# Reshaping an antibody interface with a bacterial copper-ion-binding protein

The starting design was an antibody Fv set against the helices and adjoining loops of a bacterial copper-ion-binding protein.

Target: MTTITVNGMSCQHCVASVQQALEEIPGISHVTVDLDKKLVSYDGDVEIEVVAKALSNIGFEAVVE

Starting design: VH: QVQLVQSGAEVKETGESLNISCKVSGNVKSLGWISWVRQMPGNGLEWMGRIYIDENLKNYRPSFQGHVTISADKSTSTAYLQWRSLKASDTAMYYCARYGVDEDPDAEPNELEVIWGQGTMVTVSS VL: EIVMTQSPLTLPVTPGAPASISCRSSQSLLLSNGTNLLDWYLQKPGQSPQLLIYLGSNRASGVPDRFSGSGSGTDFTLKISRVEAEDVGVYYCMQVRAIGDFGQGTRLEIK

Co-folded model of the target and the binder:
């Protein structure tokens, strides 16, 4: 399970959009979103850059250290 | 108790620049997404773009990208819509809207709240 | 781009009668978890728009229960069980699956 911080999630619309964008990535499953903590969790061995690109395409920013 | 207060009506000529504002007033945990919506005279609503003020993230409807600039000043809780060079077709009412969660303790957890500004009428003459 | 199409464009209604407004999207708005990415708004004469229904069927705070949203995927309906004079205005559906867009609007009128 991978957990990332996603900037821009401020309401239920954001939660739904982020969930859909990640579920469309081949190899990702079990996507969950914690709106209060701005956290997204998922299963799958997918490079973080692919996830970050998918989120960026819909206006959200994955926080990468 | 959250309100969006927009700047006043504008009368401009083609080719002039313009910057209109939308201030978030009230006590909020996050400034949220501010969307800009155009309504041309006698027409429906058109979504133009949005900005997440907290982190300066923005999206444009493709037809508006390059024609307008959406920006914000986090320290003043204000979003902006700017034209470098106005066209007569920019004559419209412009609304801002804030998308966030309802922070009322009686609201359902994470209930959507959408608050609209009063609108800014922009009139562009040639 | 997702195209939103509303019908009818003008809806005259007798006070107390039910009303039904249709919205169709060119692409499915349904997520795998069963959520539909569609909102309904009302703009009363001379006013800013206001949210009525979000994510397919959820009534916004303060919206009377005579308003209901239904449908899924590409076909959605806003229903008003008994129209009141204060319900006059233009109703818009809005998809929120991609970077948002409104339908063309339905003007509800009292006849």
């Amino acid at each position: 399970m991978t957990t990332i911080t996603v900037n821009g999630m401020s309401c239920q619309h954001c939660v739904a959009s982020v969930q859909q964008a990640l579920e469309e990535i081949p190899g990702i499953s079990h996507v969950t979103v914690d709106l209060d903590k701005k956290l997204v969790s998922y299963d799958g061995d997918v490079e973080i850059e692919v996830v970050a690109k998918a989120l960026s395409n819909i206006g959200f920013e994955a926080v990468v250290e | 108790q959250v309100q969006l207060v927009q700047s006043g009506a504008e009368v401009k000529e083609t080719g002039e620049s313009l910057n209109i504002s939308c201030k978030v007033s009230g006590n909020v945990k996050s400034l949220g997404w501010i969307s800009w919506v155009r309504q041309m005279p006698g027409n429906g609503l058109e979504w133009m773009g949005r900005i997440y003020i907290d982190e300066n993230l923005k999206n444009y409807r493709p037809s508006f990208q390059g024609h307008v600039t959406i920006s914000a000043d986090k320290s003043t809780s204000t979003a902006y819509l700017q034209w470098r060079s106005l066209k007569a077709s920019d004559t419209a009412m412009y609304y801002c809207a804030r998308y966030g969660v309802d922070e009322d303790p009686d609201a359902e957890p994470n209930e959507l709240e959408v608050i609209w500004g009063q609108g800014t009428m922009v009139t562009v003459s040639s | 781009e997702i195209v939103m199409t509303q019908s009818p464009l003008t809806l005259p209604v007798t006070p107390g009668a039910p009303a039904s407004i249709s919205c169709r999207s060119s692409q499915s708005l349904l997520l795998s978890n069963g959520t539909n990415l569609l909102d309904w708004y009302l703009q009363k004469p001379g006013q800013s728009p206001q949210l009525l229904i979000y994510l397919g069927s959820n009534r916004a705070s303060g919206v009377p229960d005579r308003f209901s949203g239904s449908g899924s995927g590409t076909d959605f309906t806003l229903k008003i069980s008994r129209v009141e004079a204060e319900d006059v205005g233009v109703y818009y559906c809005m998809q929120v699956r991609a970077i948002g867009d409104f339908g063309q609007g339905t003007r509800l009128e009292i006849k």

Nothing here was measured: every structure and every effect on binding is a prediction. Numbering runs sequentially along each chain; binder residues are marked VH or VL, and unmarked residues belong to the target.

The first two VH binding loops lay near Gly8 and Ile58. VH CDR-H3 and VL enclosed His13, while VL CDR-L1 followed the helix from Ala16 to Glu23. Each mutant was compared with the best design so far, called the parent sequence.

## 1. VH Y52E

VH Tyr52, resting against Gly8, became glutamate. This was predicted to boost binding and was carried forward. The Gly8 contact persisted, so contacts alone did not explain the gain.

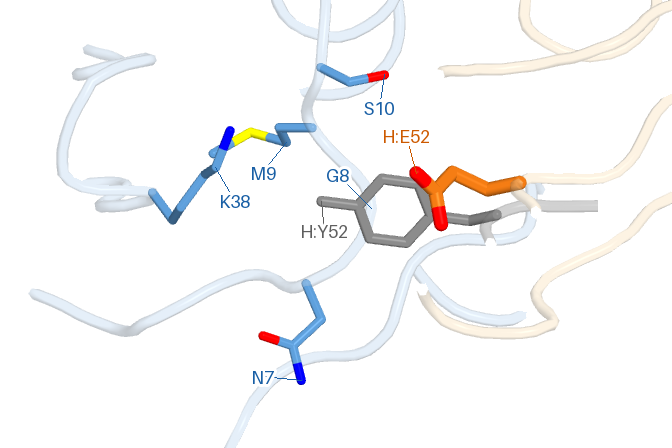
VH Y52E near Gly8 and Ser10, with the old side chain gray, the new orange and target residues blue. In every panel, a dashed line is a polar contact in that particular model; the discussion ignores those that don't recur across predictions.

## 2. VH Y99F / VL V96H

VH Tyr99 and VL Val96 both lay against His13. The calculation strongly disfavored their joint replacement. No reliable binding orientation emerged; a polar imidazole beside His13 may have been hard to accommodate.

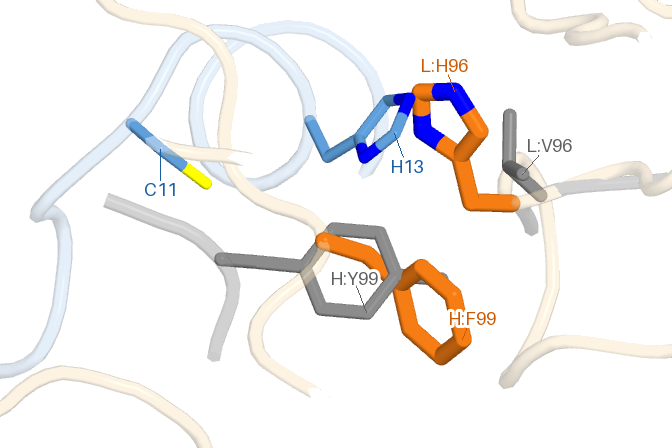
VH Y99F / VL V96H overlaid on the parent's pose beside Cys11 and His13.

## 3. VH Y99F / VL R97G

VH Tyr99, beside His13, lost its hydroxyl, while glycine replaced VL Arg97, which touched Gln20 and formed a salt bridge with Glu24. The mutant was expected to be a stronger binder and became the parent sequence. VH Phe99 still met His13, and the VL Gly97 backbone hydrogen-bonded to Ser17, perhaps because the loop could settle closer. Phenylalanine's acceptance here cast suspicion on VL V96H in mutant 2.

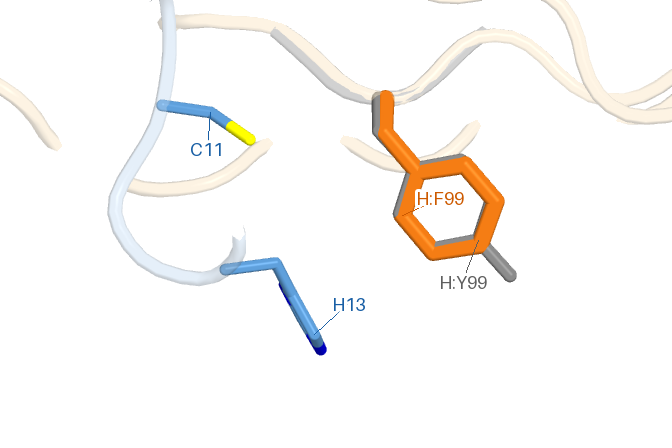
VH Y99F beside Cys11 and His13.

## 4. VH K58T / VL G97R

Threonine replaced VH Lys58, which grazed Gly59, and VL Gly97, bonded to Ser17, reverted to arginine. The modelled interaction got weaker. The Glu24 salt bridge returned, but the Ser17 bond and VH contacts with Ile58, Gly59 and Glu61 disappeared, suggesting that overall fit outweighed one charge pair.

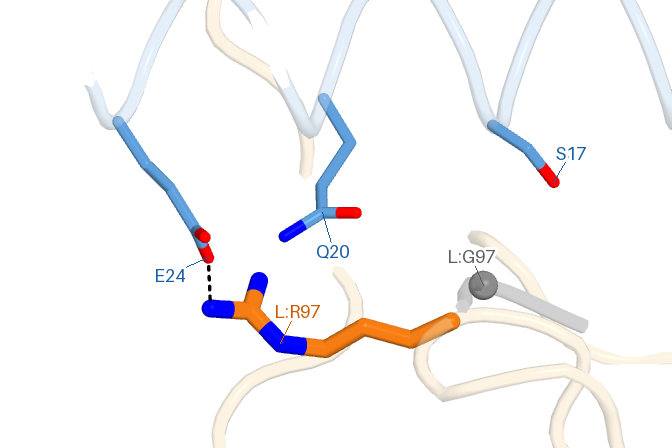
VL G97R with Ser17, Gln20 and Glu24.

## 5. VL L31M/S32R

VL Leu31 spanned Ala16, Gln19, Gln20 and Glu23, and VL Ser32 hydrogen-bonded to Glu23. Lengthening both was predicted to diminish binding. Methionine lost touch with Glu23; arginine kept the backbone bond but formed no salt bridge. Serine's short hydroxyl may have suited Glu23 better.

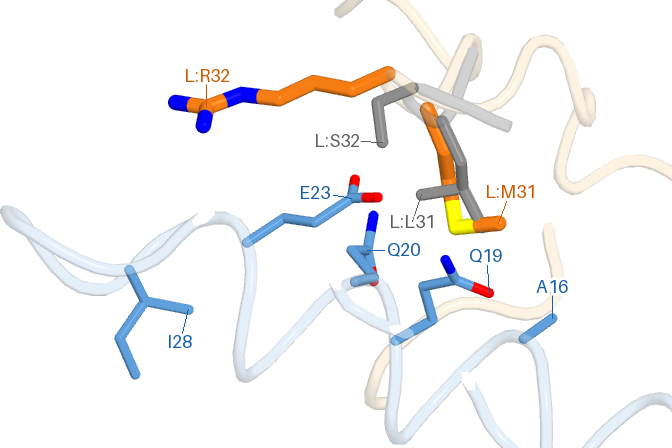
VL L31M/S32R along Ala16, Gln19, Gln20 and Glu23.

## 6. VH L112H

Histidine replaced VH Leu112, which nestled against Cys11 and His13. The mutant was predicted to bind far more weakly. The ring met Gln12 instead, and VH Asn110 lost its backbone bond to that residue. A rigid, polar group probably disturbed the loop's seating.

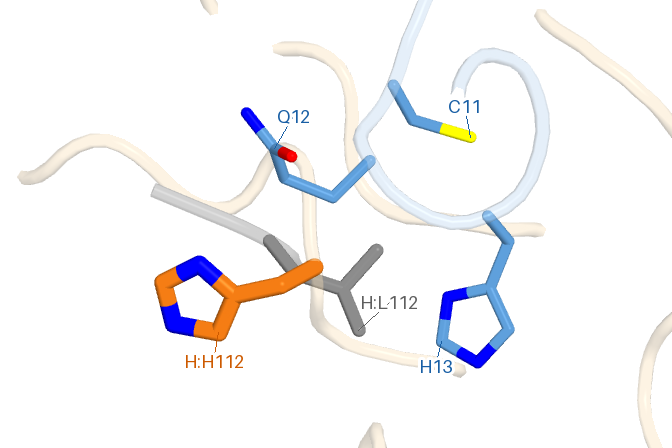
VH L112H beside Cys11, Gln12 and His13.

## 7. VH E55D / VL A98P

VH Glu55 sat near the like-charged Glu61; VL Ala98 touched Ile58 and hydrogen-bonded through its backbone to Gln20. The substitutions were disfavored by the calculation. Aspartate withdrew from Glu61, but the VL backbone bonds to Gln20 and Ser17 vanished. Proline, conformationally restricted and lacking an amide hydrogen, was a plausible cause.

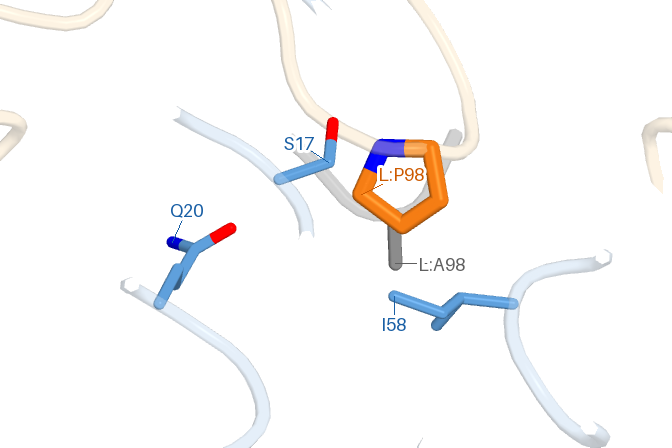
VL A98P with Ser17, Gln20 and Ile58.

## 8. VH L112D / VL G97L

Aspartate replaced VH Leu112 against Cys11 and His13, and leucine replaced VL Gly97 at Ser17. The modelled interaction got much weaker. Aspartate found no lasting partner, and leucine only brushed Ser17 and Ile58. Charge at a nonpolar contact and bulk at a close approach could both have contributed.

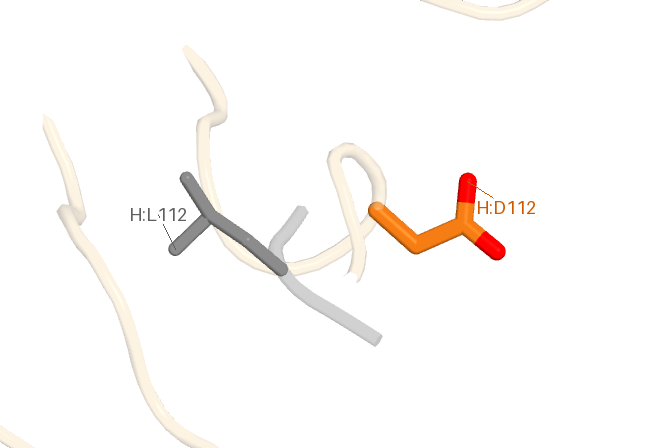
VH L112D, with the parent overlaid on the mutant's pose.

## 9. VH N110I / VL Y54E

VH Asn110 touched Leu35 and hydrogen-bonded to Gln12 and Asp36; the framework residue VL Tyr54 skimmed Gln12 and His13. Replacing both was predicted to diminish binding greatly. Glutamate reached His13, but isoleucine held no contact. Losing asparagine's hydrogen bonds likely unmoored CDR-H3.

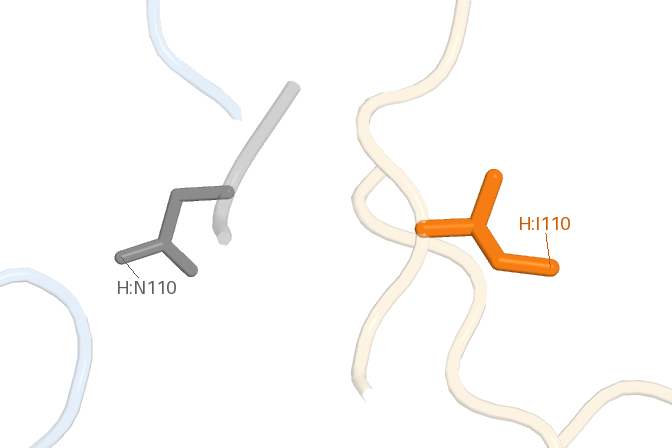
VH N110I, with the parent superimposed on the mutant's pose.

## 10. VH G100Y/E111Y

Tyrosines replaced VH Gly100, which grazed Ser10 and Cys11, and VH Glu111, which grazed Gln12. The mutant was expected to be a much weaker binder. Neither ring gained a firm contact, although VH Val101 engaged Ser10 and Leu35. The contacts left the loss unexplained; loop strain was one possibility.

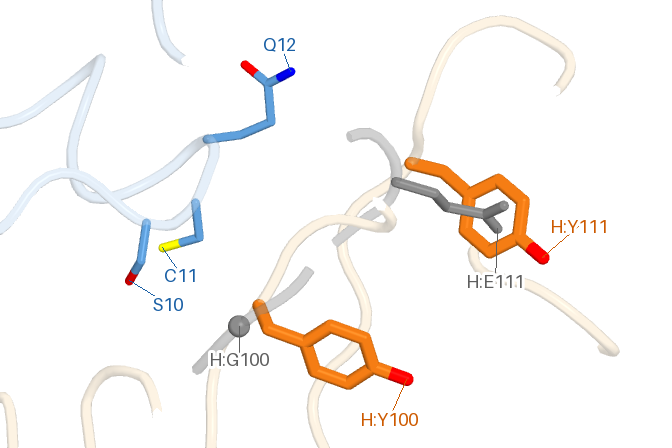
VH G100Y/E111Y near Ser10, Cys11 and Gln12.

## 11. VL L37M/G100F

VL Leu37, against Ala16 and Gln20, became methionine, and VL Gly100, without a stable target contact, became phenylalanine. The mutant was predicted to bind more tightly and became the parent sequence. Contacts were unchanged. Flexible methionine may have fitted the helix better, or phenylalanine may have braced the antibody internally.

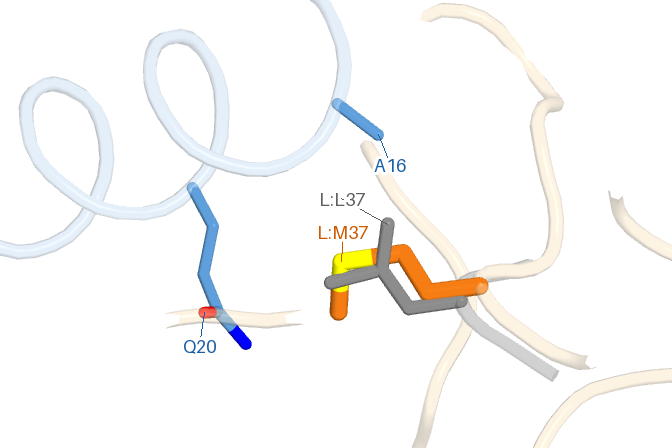
VL L37M beside Ala16 and Gln20.

## 12. VL D39I/A98L

VL Asp39 hydrogen-bonded to His13, while VL Ala98 met Gln20 and Ile58. Branched hydrophobic replacements were strongly disfavored by the calculation. The binder could not be placed reliably, so the cause was uncertain, though isoleucine's side chain cannot hydrogen-bond to histidine.

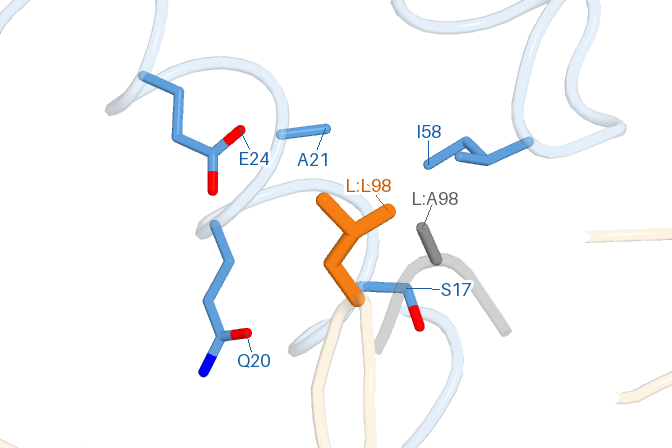
VL A98L near Gln20, Ala21 and Ile58.

## 13. VH F99L / VL G97N

Leucine replaced VH Phe99 against His13, and asparagine replaced VL Gly97 at Ser17. The modelled interaction got far weaker. Asparagine bonded to Ser17 and Gln20, but leucine left His13, and VH Asn110 released Gln12, Leu35 and Asp36. The new bonds apparently could not offset a loosened CDR-H3.

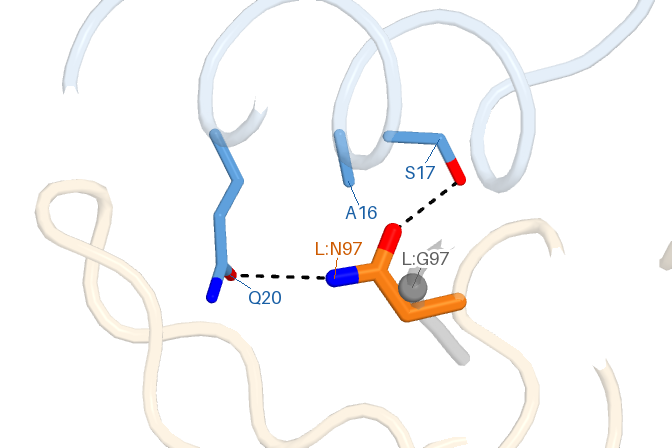
VL G97N with Ala16, Ser17 and Gln20.

## 14. VL L31I

VL Leu31, covering Ala16, Gln19 and Gln20, became isoleucine. This was predicted to diminish binding. Those contacts survived, but backbone bonds from VL Ser32 to Glu23 and VL Ala98 to Gln20 did not. Branching nearer the backbone may have shifted both loops.

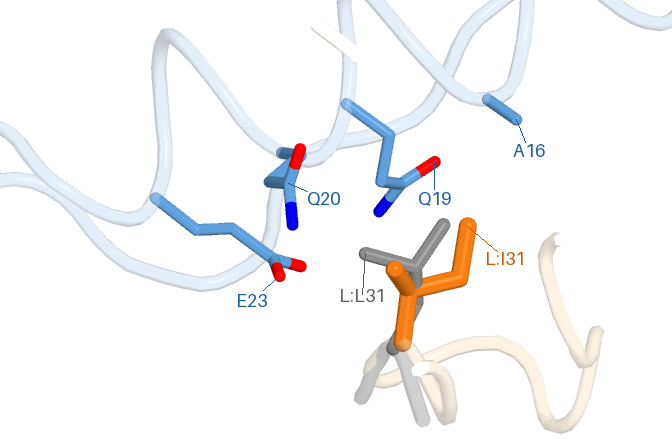
VL L31I along Ala16, Gln19, Gln20 and Glu23.

## 15. VL M37Q/A98F

VL Met37 lay on Ala16 and Gln20, and VL Ala98 met Gln20 and Ile58. With both replaced, the mutant was predicted to bind much more weakly. Glutamine traded packing for a Gln20 hydrogen bond; phenylalanine extended to Ala21 and Glu24 but lost the backbone bond. Reduced nonpolar cover or crowding could have been responsible.

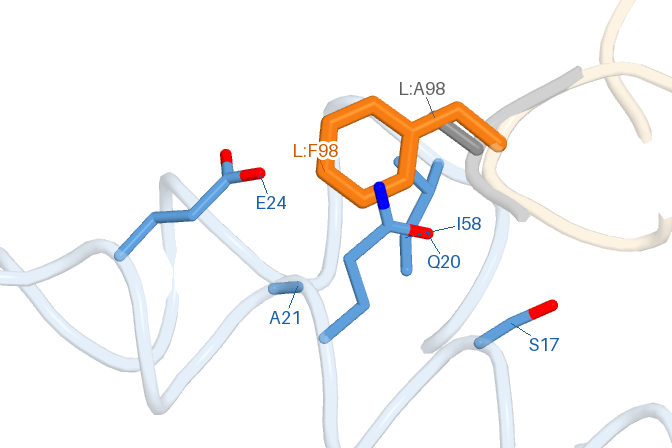
VL A98F near Gln20, Ala21, Glu24 and Ile58.

## 16. VH L112A / VL V96F

VH Leu112, on Cys11 and His13, shrank, while VL Val96, also on His13, grew. Predicted binding was about the same, and the parent sequence stayed. Alanine touched Gln12, and phenylalanine covered His13 and Ala16. The ring may have compensated for the missing leucine, or alanine may simply have been tolerated.

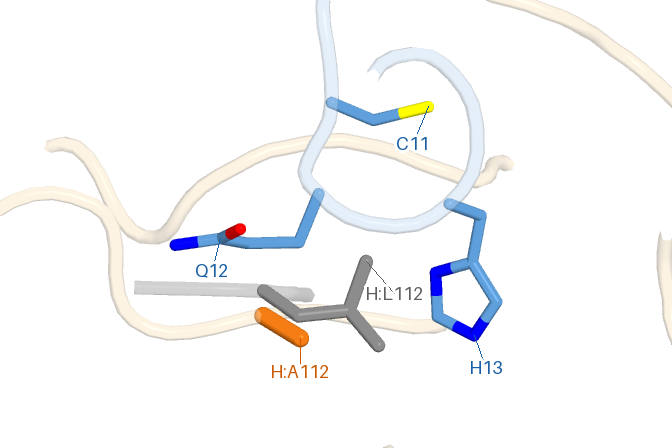
VH L112A beside Cys11, Gln12 and His13.

## 17. VH W33I

Isoleucine replaced VH Trp33, which bonded to the Gly8 backbone and touched Cys14, Gly59 and Phe60. The calculation showed no clear preference, so tryptophan remained. Isoleucine met Ser10 and Cys14, and VH Glu52 gained a Ser10 hydrogen bond, possibly balancing the losses.

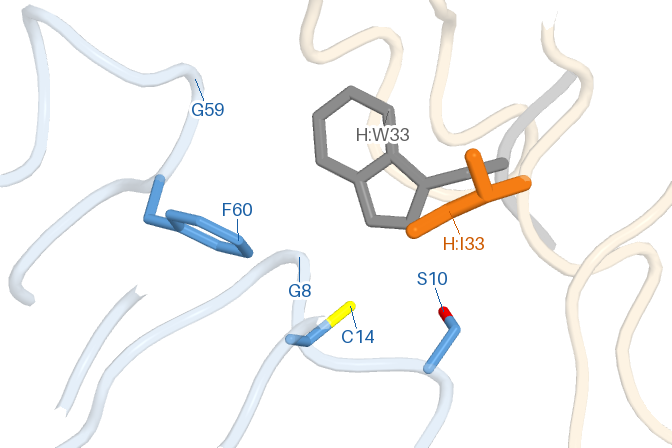
VH W33I among Gly8, Ser10, Cys14, Gly59 and Phe60.

## 18. VL N33Y/G97S

VL Asn33, lightly touching Gln19 and Glu23, became tyrosine, and VL Gly97, bonded to Ser17, became serine. The mutant was expected to be a far weaker binder. Serine kept that bond and tyrosine reached His30 and Val31, but VL backbone bonds to Glu23 and Gln20 disappeared. The new reach may have pulled CDR-L1 out of register.

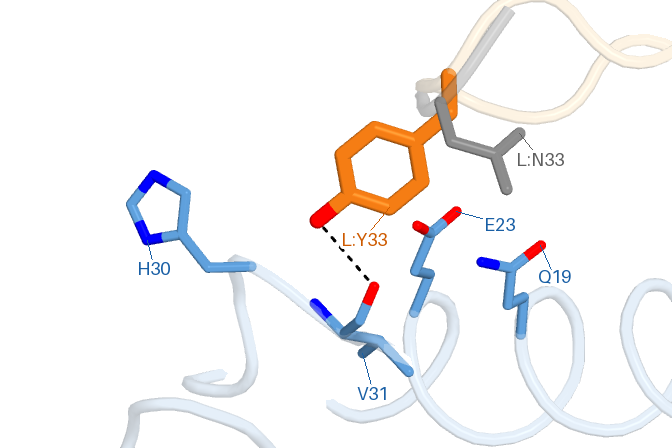
VL N33Y with Gln19, Glu23, His30 and Val31.

## What this target wants from a binder

The best design was mutant 11, carrying VH Y52E/Y99F and VL L37M/R97G/G100F. It was predicted to bind far more tightly than the starting design, with a confidently modelled interface.

Final design: VH: QVQLVQSGAEVKETGESLNISCKVSGNVKSLGWISWVRQMPGNGLEWMGRIEIDENLKNYRPSFQGHVTISADKSTSTAYLQWRSLKASDTAMYYCARFGVDEDPDAEPNELEVIWGQGTMVTVSS VL: EIVMTQSPLTLPVTPGAPASISCRSSQSLLLSNGTNMLDWYLQKPGQSPQLLIYLGSNRASGVPDRFSGSGSGTDFTLKISRVEAEDVGVYYCMQVGAIFDFGQGTRLEIK

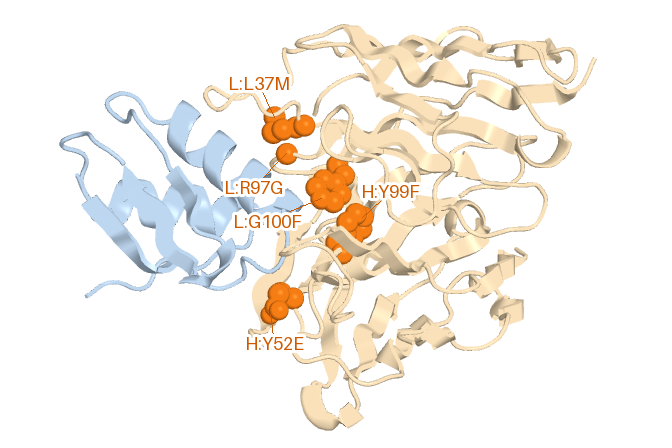
The final complex, with the target pale blue, the binder pale orange and substituted side chains as orange spheres.

The predictions favored enclosing His13 with aromatic VH Phe99 and nonpolar VH Leu112 and VL Val96, with VL Asp39 as its hydrogen-bond partner. Nearby, polar VH Asn110 tied CDR-H3 to Gln12 and Asp36. Beside Gly8, glutamate was preferred to tyrosine at VH 52, and VH 33 accepted either tryptophan or isoleucine.

Along the helix, the favored design used VL Leu31 and VL Met37 for nonpolar cover and VL Ser32 to bond to Glu23. Small residues at VL 97 and 98 accompanied backbone bonds to Ser17 and Gln20.

The calculations disfavored histidine at VH 112 and isoleucine at VL 31. Paired substitutions argued, less conclusively, against charge at VH 112, bulk at VH 100 and 111, and proline or large side chains at VL 98. New side-chain contacts generally did not improve predicted binding when existing backbone hydrogen bonds were lost.